# Nanobody variants against V-type ATP synthase subunit E

The target was subunit E of the Clostridioides difficile V-type ATP synthase: MGNEQKMIDRIIADAKQEAQEILDKAKSEADLKVNSANEKAEKEMASYTKLAEAEAEKAASKEISGAYMEAKKQILSKKQEILEEVILEAKNKLLNLKDNEYEEIILNMIEKSNCTDDSEIVLSKKDKKTLKDVLSKKGIKVSDETRDITGGFIVKKGDIEYNYSFEAIIAVEHEYIEQIAAEILFN

The starting binder was this nanobody: QLQLVESGGGLVQAGGSLRLSCTASGSSYYMGWFRQGPGKEREFVASIGTSGGSTYYVDSVKGRFTISRDNAKNTLYLQMNSLKSEDTAVYYCAAALPRPGYLETHWGKGTRVTVSS

The two are predicted to dock like this:
């Protein structure tokens, strides 16, 4: 009687323990599946979020770089416009000089130029007619050759020409504007 | 001293092609081709900027001539296609360096191009 009841109680306790172990195992397995699914979803969302953030940052950087370059271009375009207006005004003043003022400027430019005893000055047809005698009296060799230039002169020394024509001076000033623009745009 | 050495000139039939070359020291120069025909003054043909992007041509050669440069070799080229007898001239290479207040131009000795009919 006492031994049979103890055996029955042990059988019931063992069955309750096995049932609880089955429930605990099922809960653990369910929790693992849910946690695994959540971890996978979180990794995928983080991956998509990282990709989206990288694309947004790349797009924003491209827009900022484009806006910066456009602003630089507009500033440089305005500077070029102002310099071109100054150059045009200087050209018009040179073309409107009185003959004696023009002669004095040409003499001063020749004095500061690369002209030496082994070089010669090339002029336009017009200026050769008006300036050759004055220059020759000052010991300046004037070439028989002429060039199609609006004004100024060219110093000819062998295979090298030092071009002080109005066309060359304007081109040089325009080139410096272009070089400055290029340096700003590509820095 | 900057020296300019032209090559590639010669005799060619009308409609033919030639490629002129000019070697210069350095790549910071504006470069161009000029030509002088029999009994004529030297005339502009084509020019190219220091980076090779800006090119200019006289109208008579547009579409037939192509100027280019290889700054790694310091060499200027003129590809001349569909040549005409009017293109017969001595072709000069020129290199121009902007200086404060003037343009410094260096000239080559020239290479002769003769276009026969």
């Amino acid at each position: 009687m006492g031994n049979e009841q103890k055996m029955i109680d042990r059988i019931i306790a063992d069955a309750k323990q096995e049932a609880q172990e089955i429930l605990d195992k099922a809960k653990s397995e369910a929790d693992l599946k849910v946690n695994s699914a959540n971890e996978k979803a979180e990794k995928e969302m983080a991956s998509y979020t990282k990709l989206a953030e990288a694309e947004a940052e790349k797009a924003a950087s491209k827009e900022i770089s484009g806006a910066y370059m456009e602003a630089k271009k507009q500033i440089l375009s305005k500077k070029q416009e102002i310099l071109e207006e100054v150059i045009l005004e200087a050209k018009n003043k040179l073309l409107n000089l009185k003959d004696n003022e023009y002669e004095e400027i040409i003499l001063n430019m020749i004095e500061k130029s690369n002209c030496t005893d082994d070089s010669e000055i090339v002029l336009s047809k017009k200026d050769k007619k008006t300036l050759k005698d004055v220059l020759s009296k000052k010991g300046i060799k004037v070439s028989d050759e002429t060039r199609d230039i609006t004004g100024g002169f060219i110093v000819k020394k062998g295979d090298i020409e030092y071009n002080y024509s109005f066309e060359a001076i304007i081109a040089v000033e325009h080139e410096y504007i272009e070089q400055i623009a290029a340096e700003i745009l590509f820095n | 001293q900057l020296q300019l050495v032209e090559s590639g000139g010669g005799l060619v039939q009308a409609g033919g092609s030639l490629r002129l070359s000019c070697t210069a020291s350095g790549s910071s120069y504006y470069m161009g081709w000029f030509r002088q025909g029999p009994g004529k003054e030297r005339e502009f043909v084509a020019s190219i900027g220091t980076s090779g992007g800006s090119t200019y041509y006289v109208d008579s050669v547009k579409g037939r001539f192509t100027i280019s440069r290889d700054n790694a070799k310091n060499t200027l080229y003129l590809q001349m296609n569909s040549l005409k007898s009017e293109d017969t001239a001595v072709y000069y290479c020129a290199a121009a360096l902007p200086r404060p207040g003037y343009l410094e131009t260096h000239w080559g000795k020239g290479t002769r191009v003769t276009v026969s009919s």

The site combined a strand of the target, Ile160 to Asn163, with a helix bearing Val172 and Glu175. The nanobody's third binding loop, CDR3, ran beside the strand, and Leu103, Thr105 and Trp107 made backbone hydrogen bonds to target Asn163, Glu161 and Asp159. Its Tyr30 and Pro98 met the helix.

Numbering runs sequentially along each chain, with no antibody scheme, and residues are the binder's unless assigned to the target. Every structure here was modelled, and every verdict on binding is a prediction from those models, not a measurement. Each variant was built on and compared with the best so far, the working design.

## G49R/L103I

We begin with Gly49 in CDR2, which had no regular partner, and Leu103, which touched target Val172. Predicted binding was essentially unchanged, so the starting design stayed. Arg49 formed a salt bridge with target Glu175, and Ile103 added target Ala168, but Pro98 lost target Val172. Gains and losses may have cancelled.

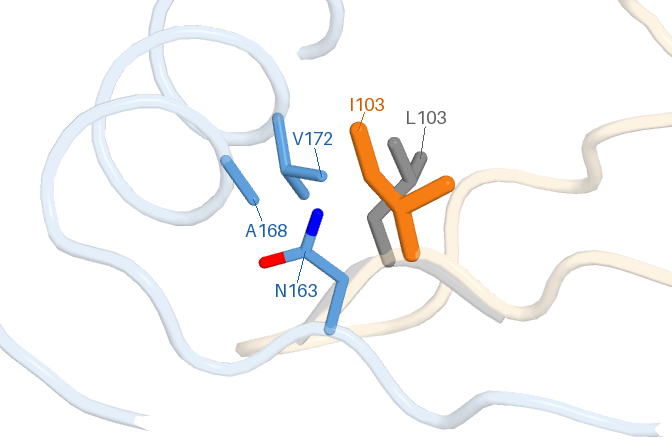
L103I beside target Asn163, Ala168 and Val172, with the old side chain gray, the new one orange and target residues blue. Each close-up shows one of several predicted models, with close polar atoms joined by dashes; the text goes by what most predictions agree on, which may be fewer bonds.

## Y30R/G49R

Arginine next replaced both the unengaged Gly49 and Tyr30, a CDR1 residue hydrogen-bonded to target Glu175. The variant ranked about level and was not kept. In a shifted pose, Arg49 paired with target Glu175 and Glu178, while Arg30 found no partner. The salt bridges perhaps only made up for contacts lost.

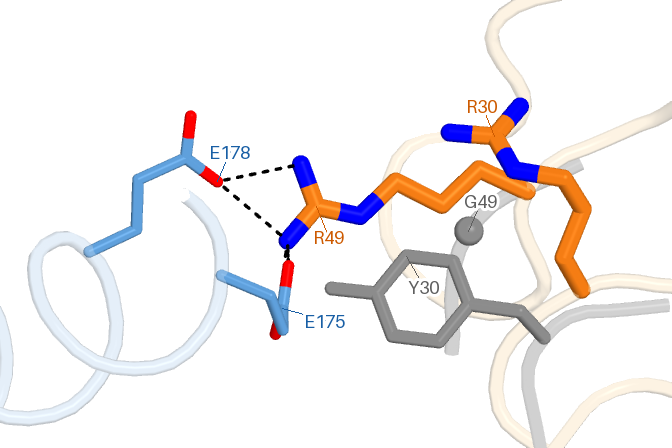
G49R and Y30R with target Glu175 and Glu178.

## G49R/P98L

The same mutation at Gly49 was then joined by leucine in place of Pro98, which rested against target Val172 and Glu175. This pair came out ahead in the prediction and became the working design. Arg49 formed a salt bridge to target Glu175, which Tyr29 now reached too, and the Leu98 backbone hydrogen-bonded to target Tyr176. Replacing proline frees a backbone NH and relaxes the loop, which may have helped, though neither mutation was tested alone.

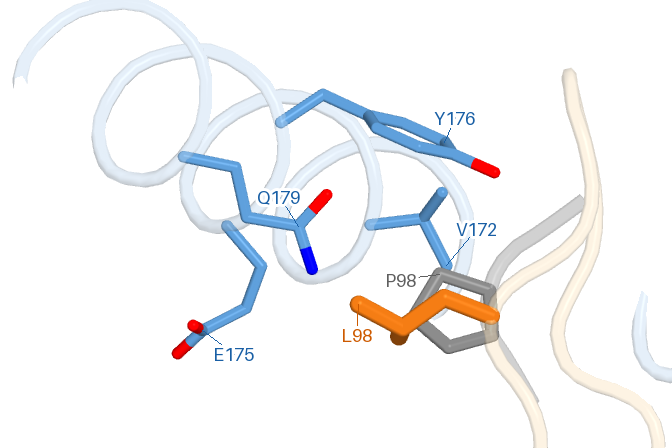
P98L with target Val172, Glu175, Tyr176 and Gln179.

## Y29R/E104S

Tyr29 hydrogen-bonded to target Glu175 and Gln179, and Glu104 lay against target Tyr162. With arginine and serine in their places, the design ranked lower. Arg29 made a salt bridge to target Glu175, but Ser104 only grazed the strand and Leu103 lost target Val172. A new charge pair apparently could not replace the lost packing.

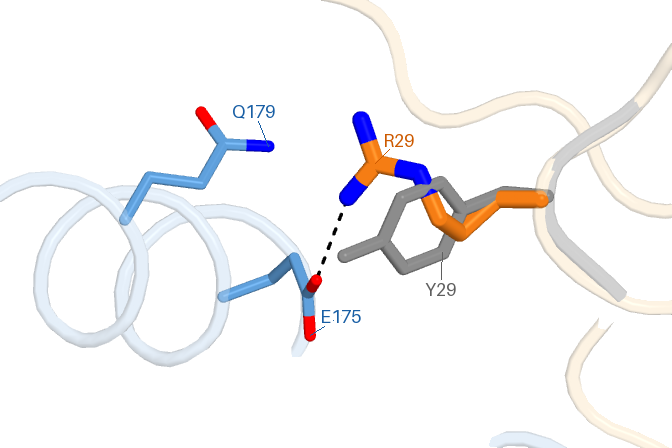
Y29R with target Glu175 and Gln179, the old binder overlaid on the new pose.

## R99I/E104L

Hydrophobic residues replaced Arg99, which skimmed target Val172 and Tyr176, and Glu104, the neighbour of target Tyr162. The modelled interface deteriorated sharply. Leu104 still met that tyrosine, but the binder moved, and Tyr29 and Tyr30 lost their hydrogen bonds to target Glu175. One or both charged residues may have helped position the loop.

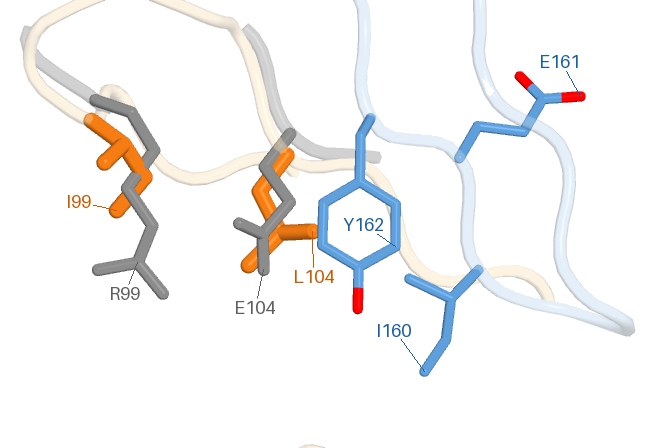
E104L and R99I with target Ile160, Glu161 and Tyr162, the old binder overlaid on the new pose.

## L98Q/P100M

Leu98, in contact with target Glu175 and Tyr176, became glutamine, and Pro100, at the edge of that tyrosine, became methionine. Predicted binding was greatly reduced. No reliable placement emerged, so contacts could not explain why. Losing a hydrophobic side chain or a loop-stiffening proline was a plausible cause.

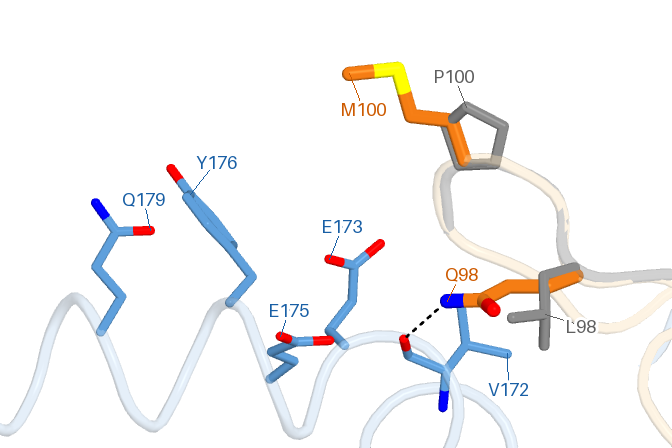
L98Q and P100M with target Val172, Glu175 and Tyr176.

## P100D/G101D

Two aspartates replaced Pro100, near target Tyr176, and Gly101, which brushed target Tyr164, Ile169, Val172 and Glu173. This was predicted to be severely damaging, and the binder's position became uncertain. Negative charges probably suited neither the hydrophobic patch nor the acidic helix, and the turn may have needed its proline or glycine.

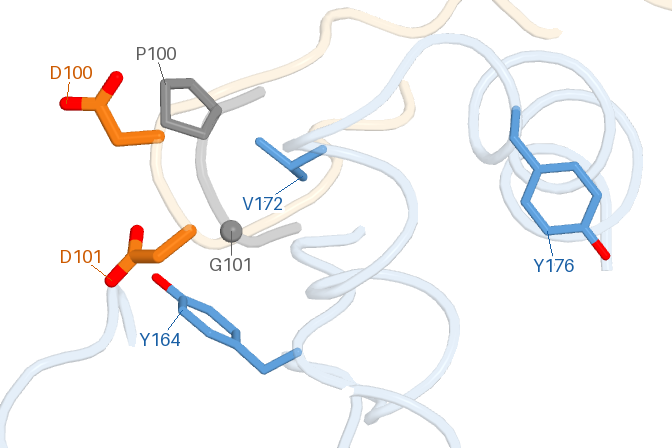
G101D and P100D with target Tyr164, Val172 and Tyr176.

## L103I/T105I

Leu103 and Thr105, backbone partners of target Asn163 and Glu161, both became isoleucine. The pair was predicted to be tolerated, without a gain worth keeping. Both backbone bonds survived, as bonds that need no particular side chain often do. The pose shifted, bringing both isoleucines against target Ile8, while Trp107 lost its packing with target Glu161.

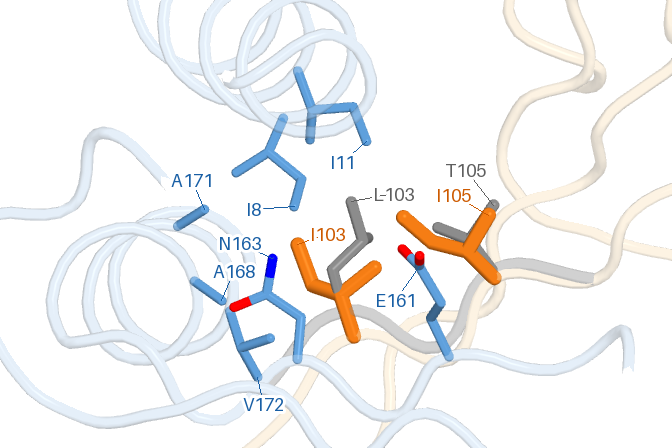
L103I and T105I with target Ile8, Glu161, Asn163 and Ala168, the old binder overlaid on the new pose.

## Y102I/L103S

Tyr102 sat against target Tyr162 and Tyr164, and Leu103 against target Val172. Exchanging them for isoleucine and serine left the variant far behind in the prediction, with no trustworthy binding geometry. The smaller side chains likely covered too little of the hydrophobic centre of the site.

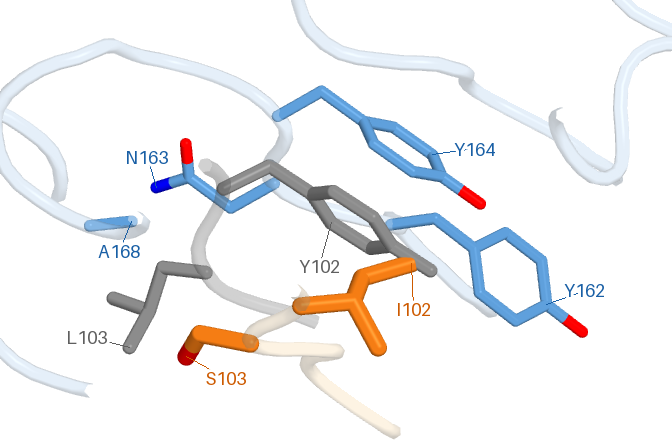
Y102I and L103S with target Tyr162, Asn163, Tyr164 and Ala168, the old binder overlaid on the new pose.

## Y30R/L103I

Two familiar mutations now came together, at Tyr30, hydrogen-bonded to target Glu175, and Leu103, touching target Val172. The modelled interface improved, and both were carried forward. Ile103 kept its backbone bond and reached target Ala168 as well as Val172, while Arg30 held no lasting contact. A closer fit, or positive charge near an acidic surface, could have contributed. Each mutation had appeared in neutral variants, so context seemed to matter.

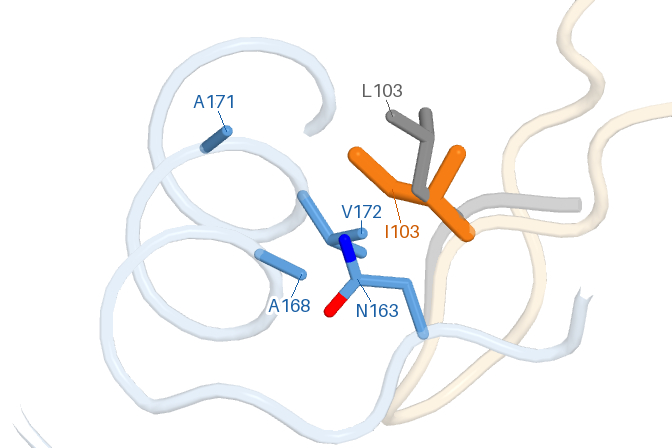
L103I with target Asn163, Ala168, Ala171 and Val172.

## Y102W/I103T

Tyr102, against target Tyr162 and Tyr164, grew to tryptophan, while Ile103, against target Ala168 and Val172, became threonine. The variant ranked far lower. Trp102 retained both aromatic partners, but Thr103 kept only its backbone bond, and Arg42 came near the like-charged target Lys156. As with serine, a small polar residue at 103 may have left the helix uncovered, although tryptophan could share the blame.

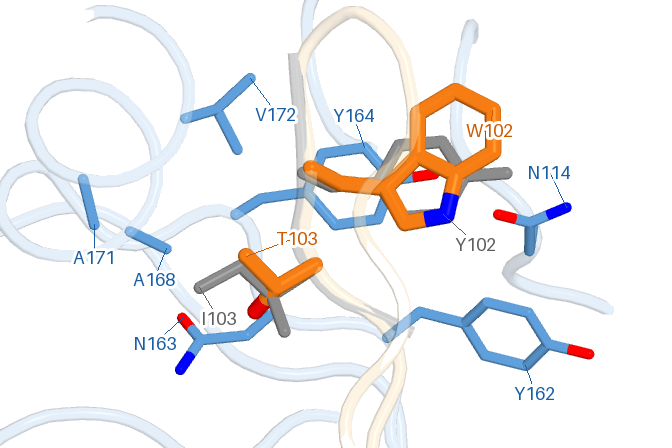
I103T and Y102W with target Tyr162, Tyr164, Ala168 and Val172.

## G101I/Y102V

Isoleucine replaced Gly101, which lightly met the target between Asn163 and Val172, and valine replaced Tyr102 beside the target's tyrosine pair. Predicted binding was reduced. Ile101 reached target Ile12 and Tyr164, and Val102 kept both tyrosines, but Ile103 lost target Val172. Bulk at 101 may have nudged the loop off the helix.

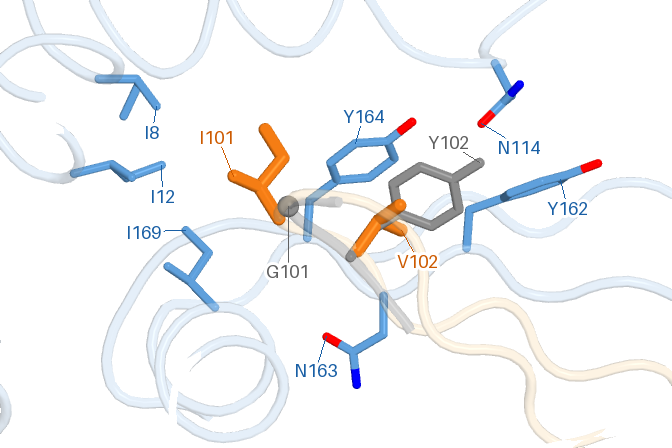
Y102V and G101I with target Ile12, Tyr162, Asn163 and Tyr164.

## I103V/H106V

Valine went in at Ile103, which spanned target Ala168 and Val172, and at His106, which leaned on target Ile160. The modelled interface deteriorated badly. Val103 no longer reached target Val172, Val106 scarcely met the strand, and a salt bridge from Lys109 to target Asp159 disappeared. Valine was probably too short at one or both positions.

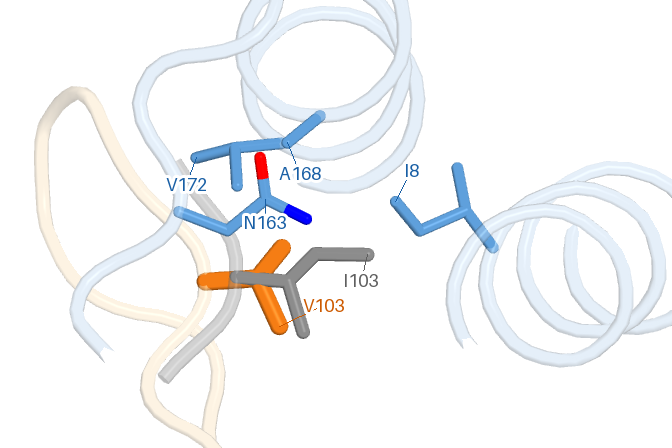
I103V with target Ile8, Asn163, Ala168 and Val172, the old binder overlaid on the new pose.

## Y29H/G52D

Tyr29, hydrogen-bonded to target Glu175, became histidine, and Gly52, a CDR2 residue without a partner, became aspartate. This variant came out slightly ahead in the prediction and took over as the working design. Neither new residue engaged the target consistently, so the contacts left the small gain unexplained.

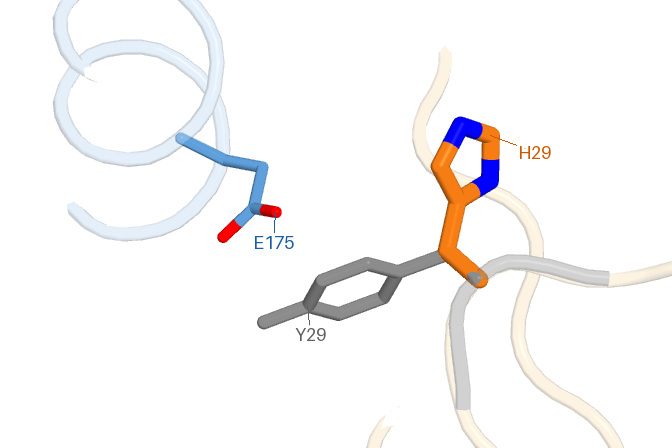
Y29H with target Glu175.

## R99V/H106V

Arg99 made only glancing contact with target Val172, whereas His106 rested on target Ile160. Turning both into valine was predicted to be highly damaging, and the binder could not be placed reliably. Each position had already figured in a large loss, again in a pair, so their separate roles remained unresolved.

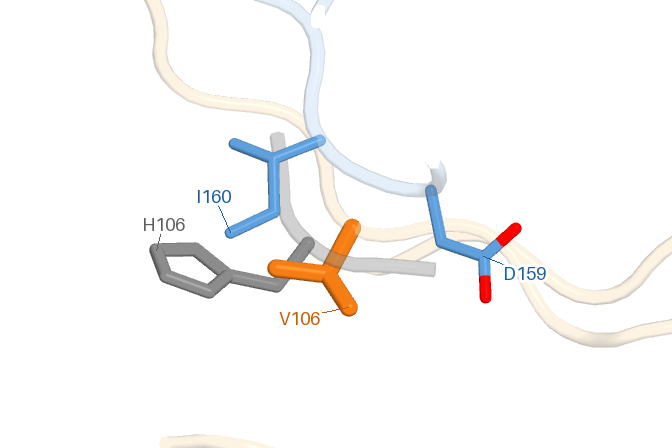
H106V with target Asp159 and Ile160.

## R30Y/Y102L

The unengaged Arg30 returned to tyrosine, and Tyr102, against target Tyr162 and Tyr164, became leucine. The ranking hardly moved, and the working design stood. Tyr30 regained its hydrogen bond to target Glu175, Arg42 paired with target Glu161, and Leu102 touched both tyrosines. An aromatic ring at 102 thus seemed dispensable in this setting.

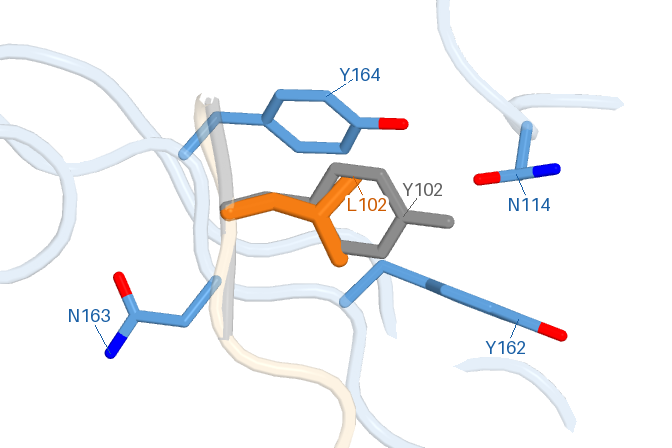
Y102L with target Asn114, Tyr162, Asn163 and Tyr164.

## R30Y/S54N

The same reversal at Arg30 accompanied asparagine at Ser54, another residue with no regular contact. Predicted binding stayed about the same, and neither mutation was retained. Tyr30 and Asn54 hydrogen-bonded to target Asp14 and Arg10, respectively, while Arg49 lost its salt bridges. Contacts near the target's N-terminus appeared simply to substitute for those at the acidic helix.

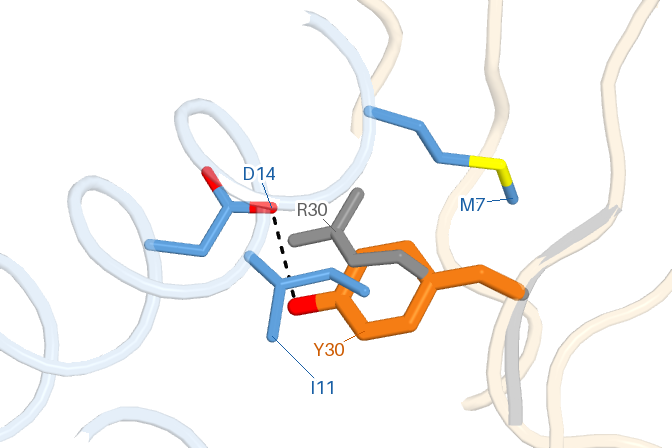
R30Y with target Met7, Ile11 and Asp14, the old binder overlaid on the new pose.

## R49H/L98F

Arg49, paired with target Glu175 and Glu178, became histidine, and Leu98, against target Val172 and Glu175, became phenylalanine. The combination was predicted to be tolerated but did not displace the working design. His49 hydrogen-bonded to target Glu175, and Phe98 kept leucine's partners, suggesting some latitude at both positions.

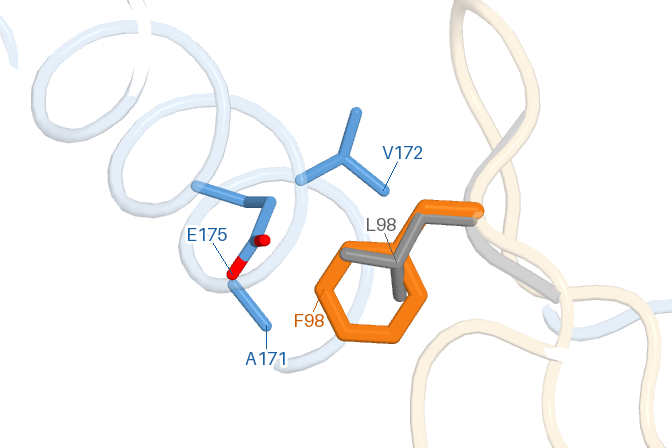
L98F with target Ala171, Val172 and Glu175.

## T55I/L97I

Isoleucine replaced Thr55 in CDR2 and Leu97 in CDR3, neither of which regularly touched the target. The variant ranked alongside the working design and was set aside. Both new side chains also stayed clear of the interface, probably explaining the lack of effect.

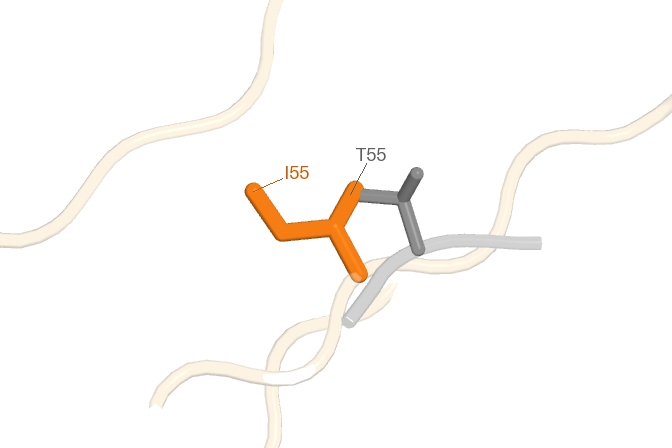
T55I, with no target residue near enough to draw.

## Y29H/Y30R/G49R/G52D/P98L/L103I

The best design overall combined G49R/P98L, Y30R/L103I and Y29H/G52D: QLQLVESGGGLVQAGGSLRLSCTASGSSHRMGWFRQGPGKEREFVASIRTSDGSTYYVDSVKGRFTISRDNAKNTLYLQMNSLKSEDTAVYYCAAALLRPGYIETHWGKGTRVTVSS

It ranked far higher than the starting nanobody, and its interface was predicted with moderate confidence.

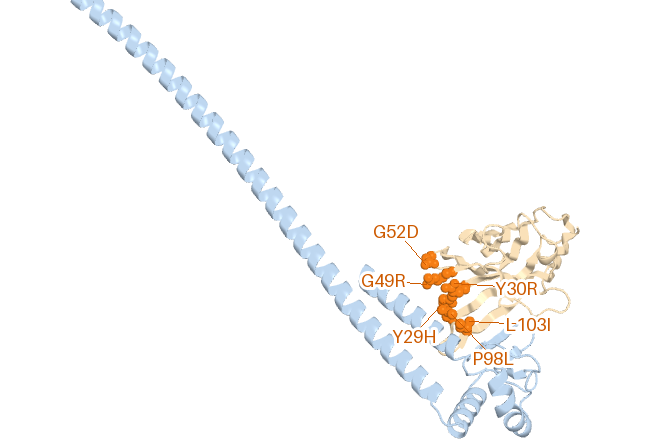
The final complex, with the target pale blue, the binder pale orange and side chains that differ from the start as orange spheres.

## What this target wants from a binder

The predictions favored a CDR3 that paired with the target's strand, through backbone bonds from positions 103, 105 and 107 to target Asn163, Glu161 and Asp159. Around that pairing they favored hydrophobic cover: isoleucine or leucine at 103 reaching target Val172, tyrosine or leucine at 102 against target Tyr162 and Tyr164, and leucine or phenylalanine at 98 on the helix. Glu104 and His106 completed the packing at target Tyr162 and Ile160.

At the acidic edges, the favored residues were positive or able to donate hydrogen bonds: arginine or histidine at 49 facing target Glu175, and Lys109 facing target Asp159. Positions 29 and 30 needed no direct contact.

The predictions disfavored variants with serine, threonine or valine at 103, and those that replaced Arg99, Pro100, Gly101, Glu104 or His106. Since mutations came in pairs, these are cautions about combinations more than verdicts on single residues. They suggest preserving the CDR3 turn even where it hardly meets the target, and they give no reason to trade the strand and helix for contacts near the target's N-terminus.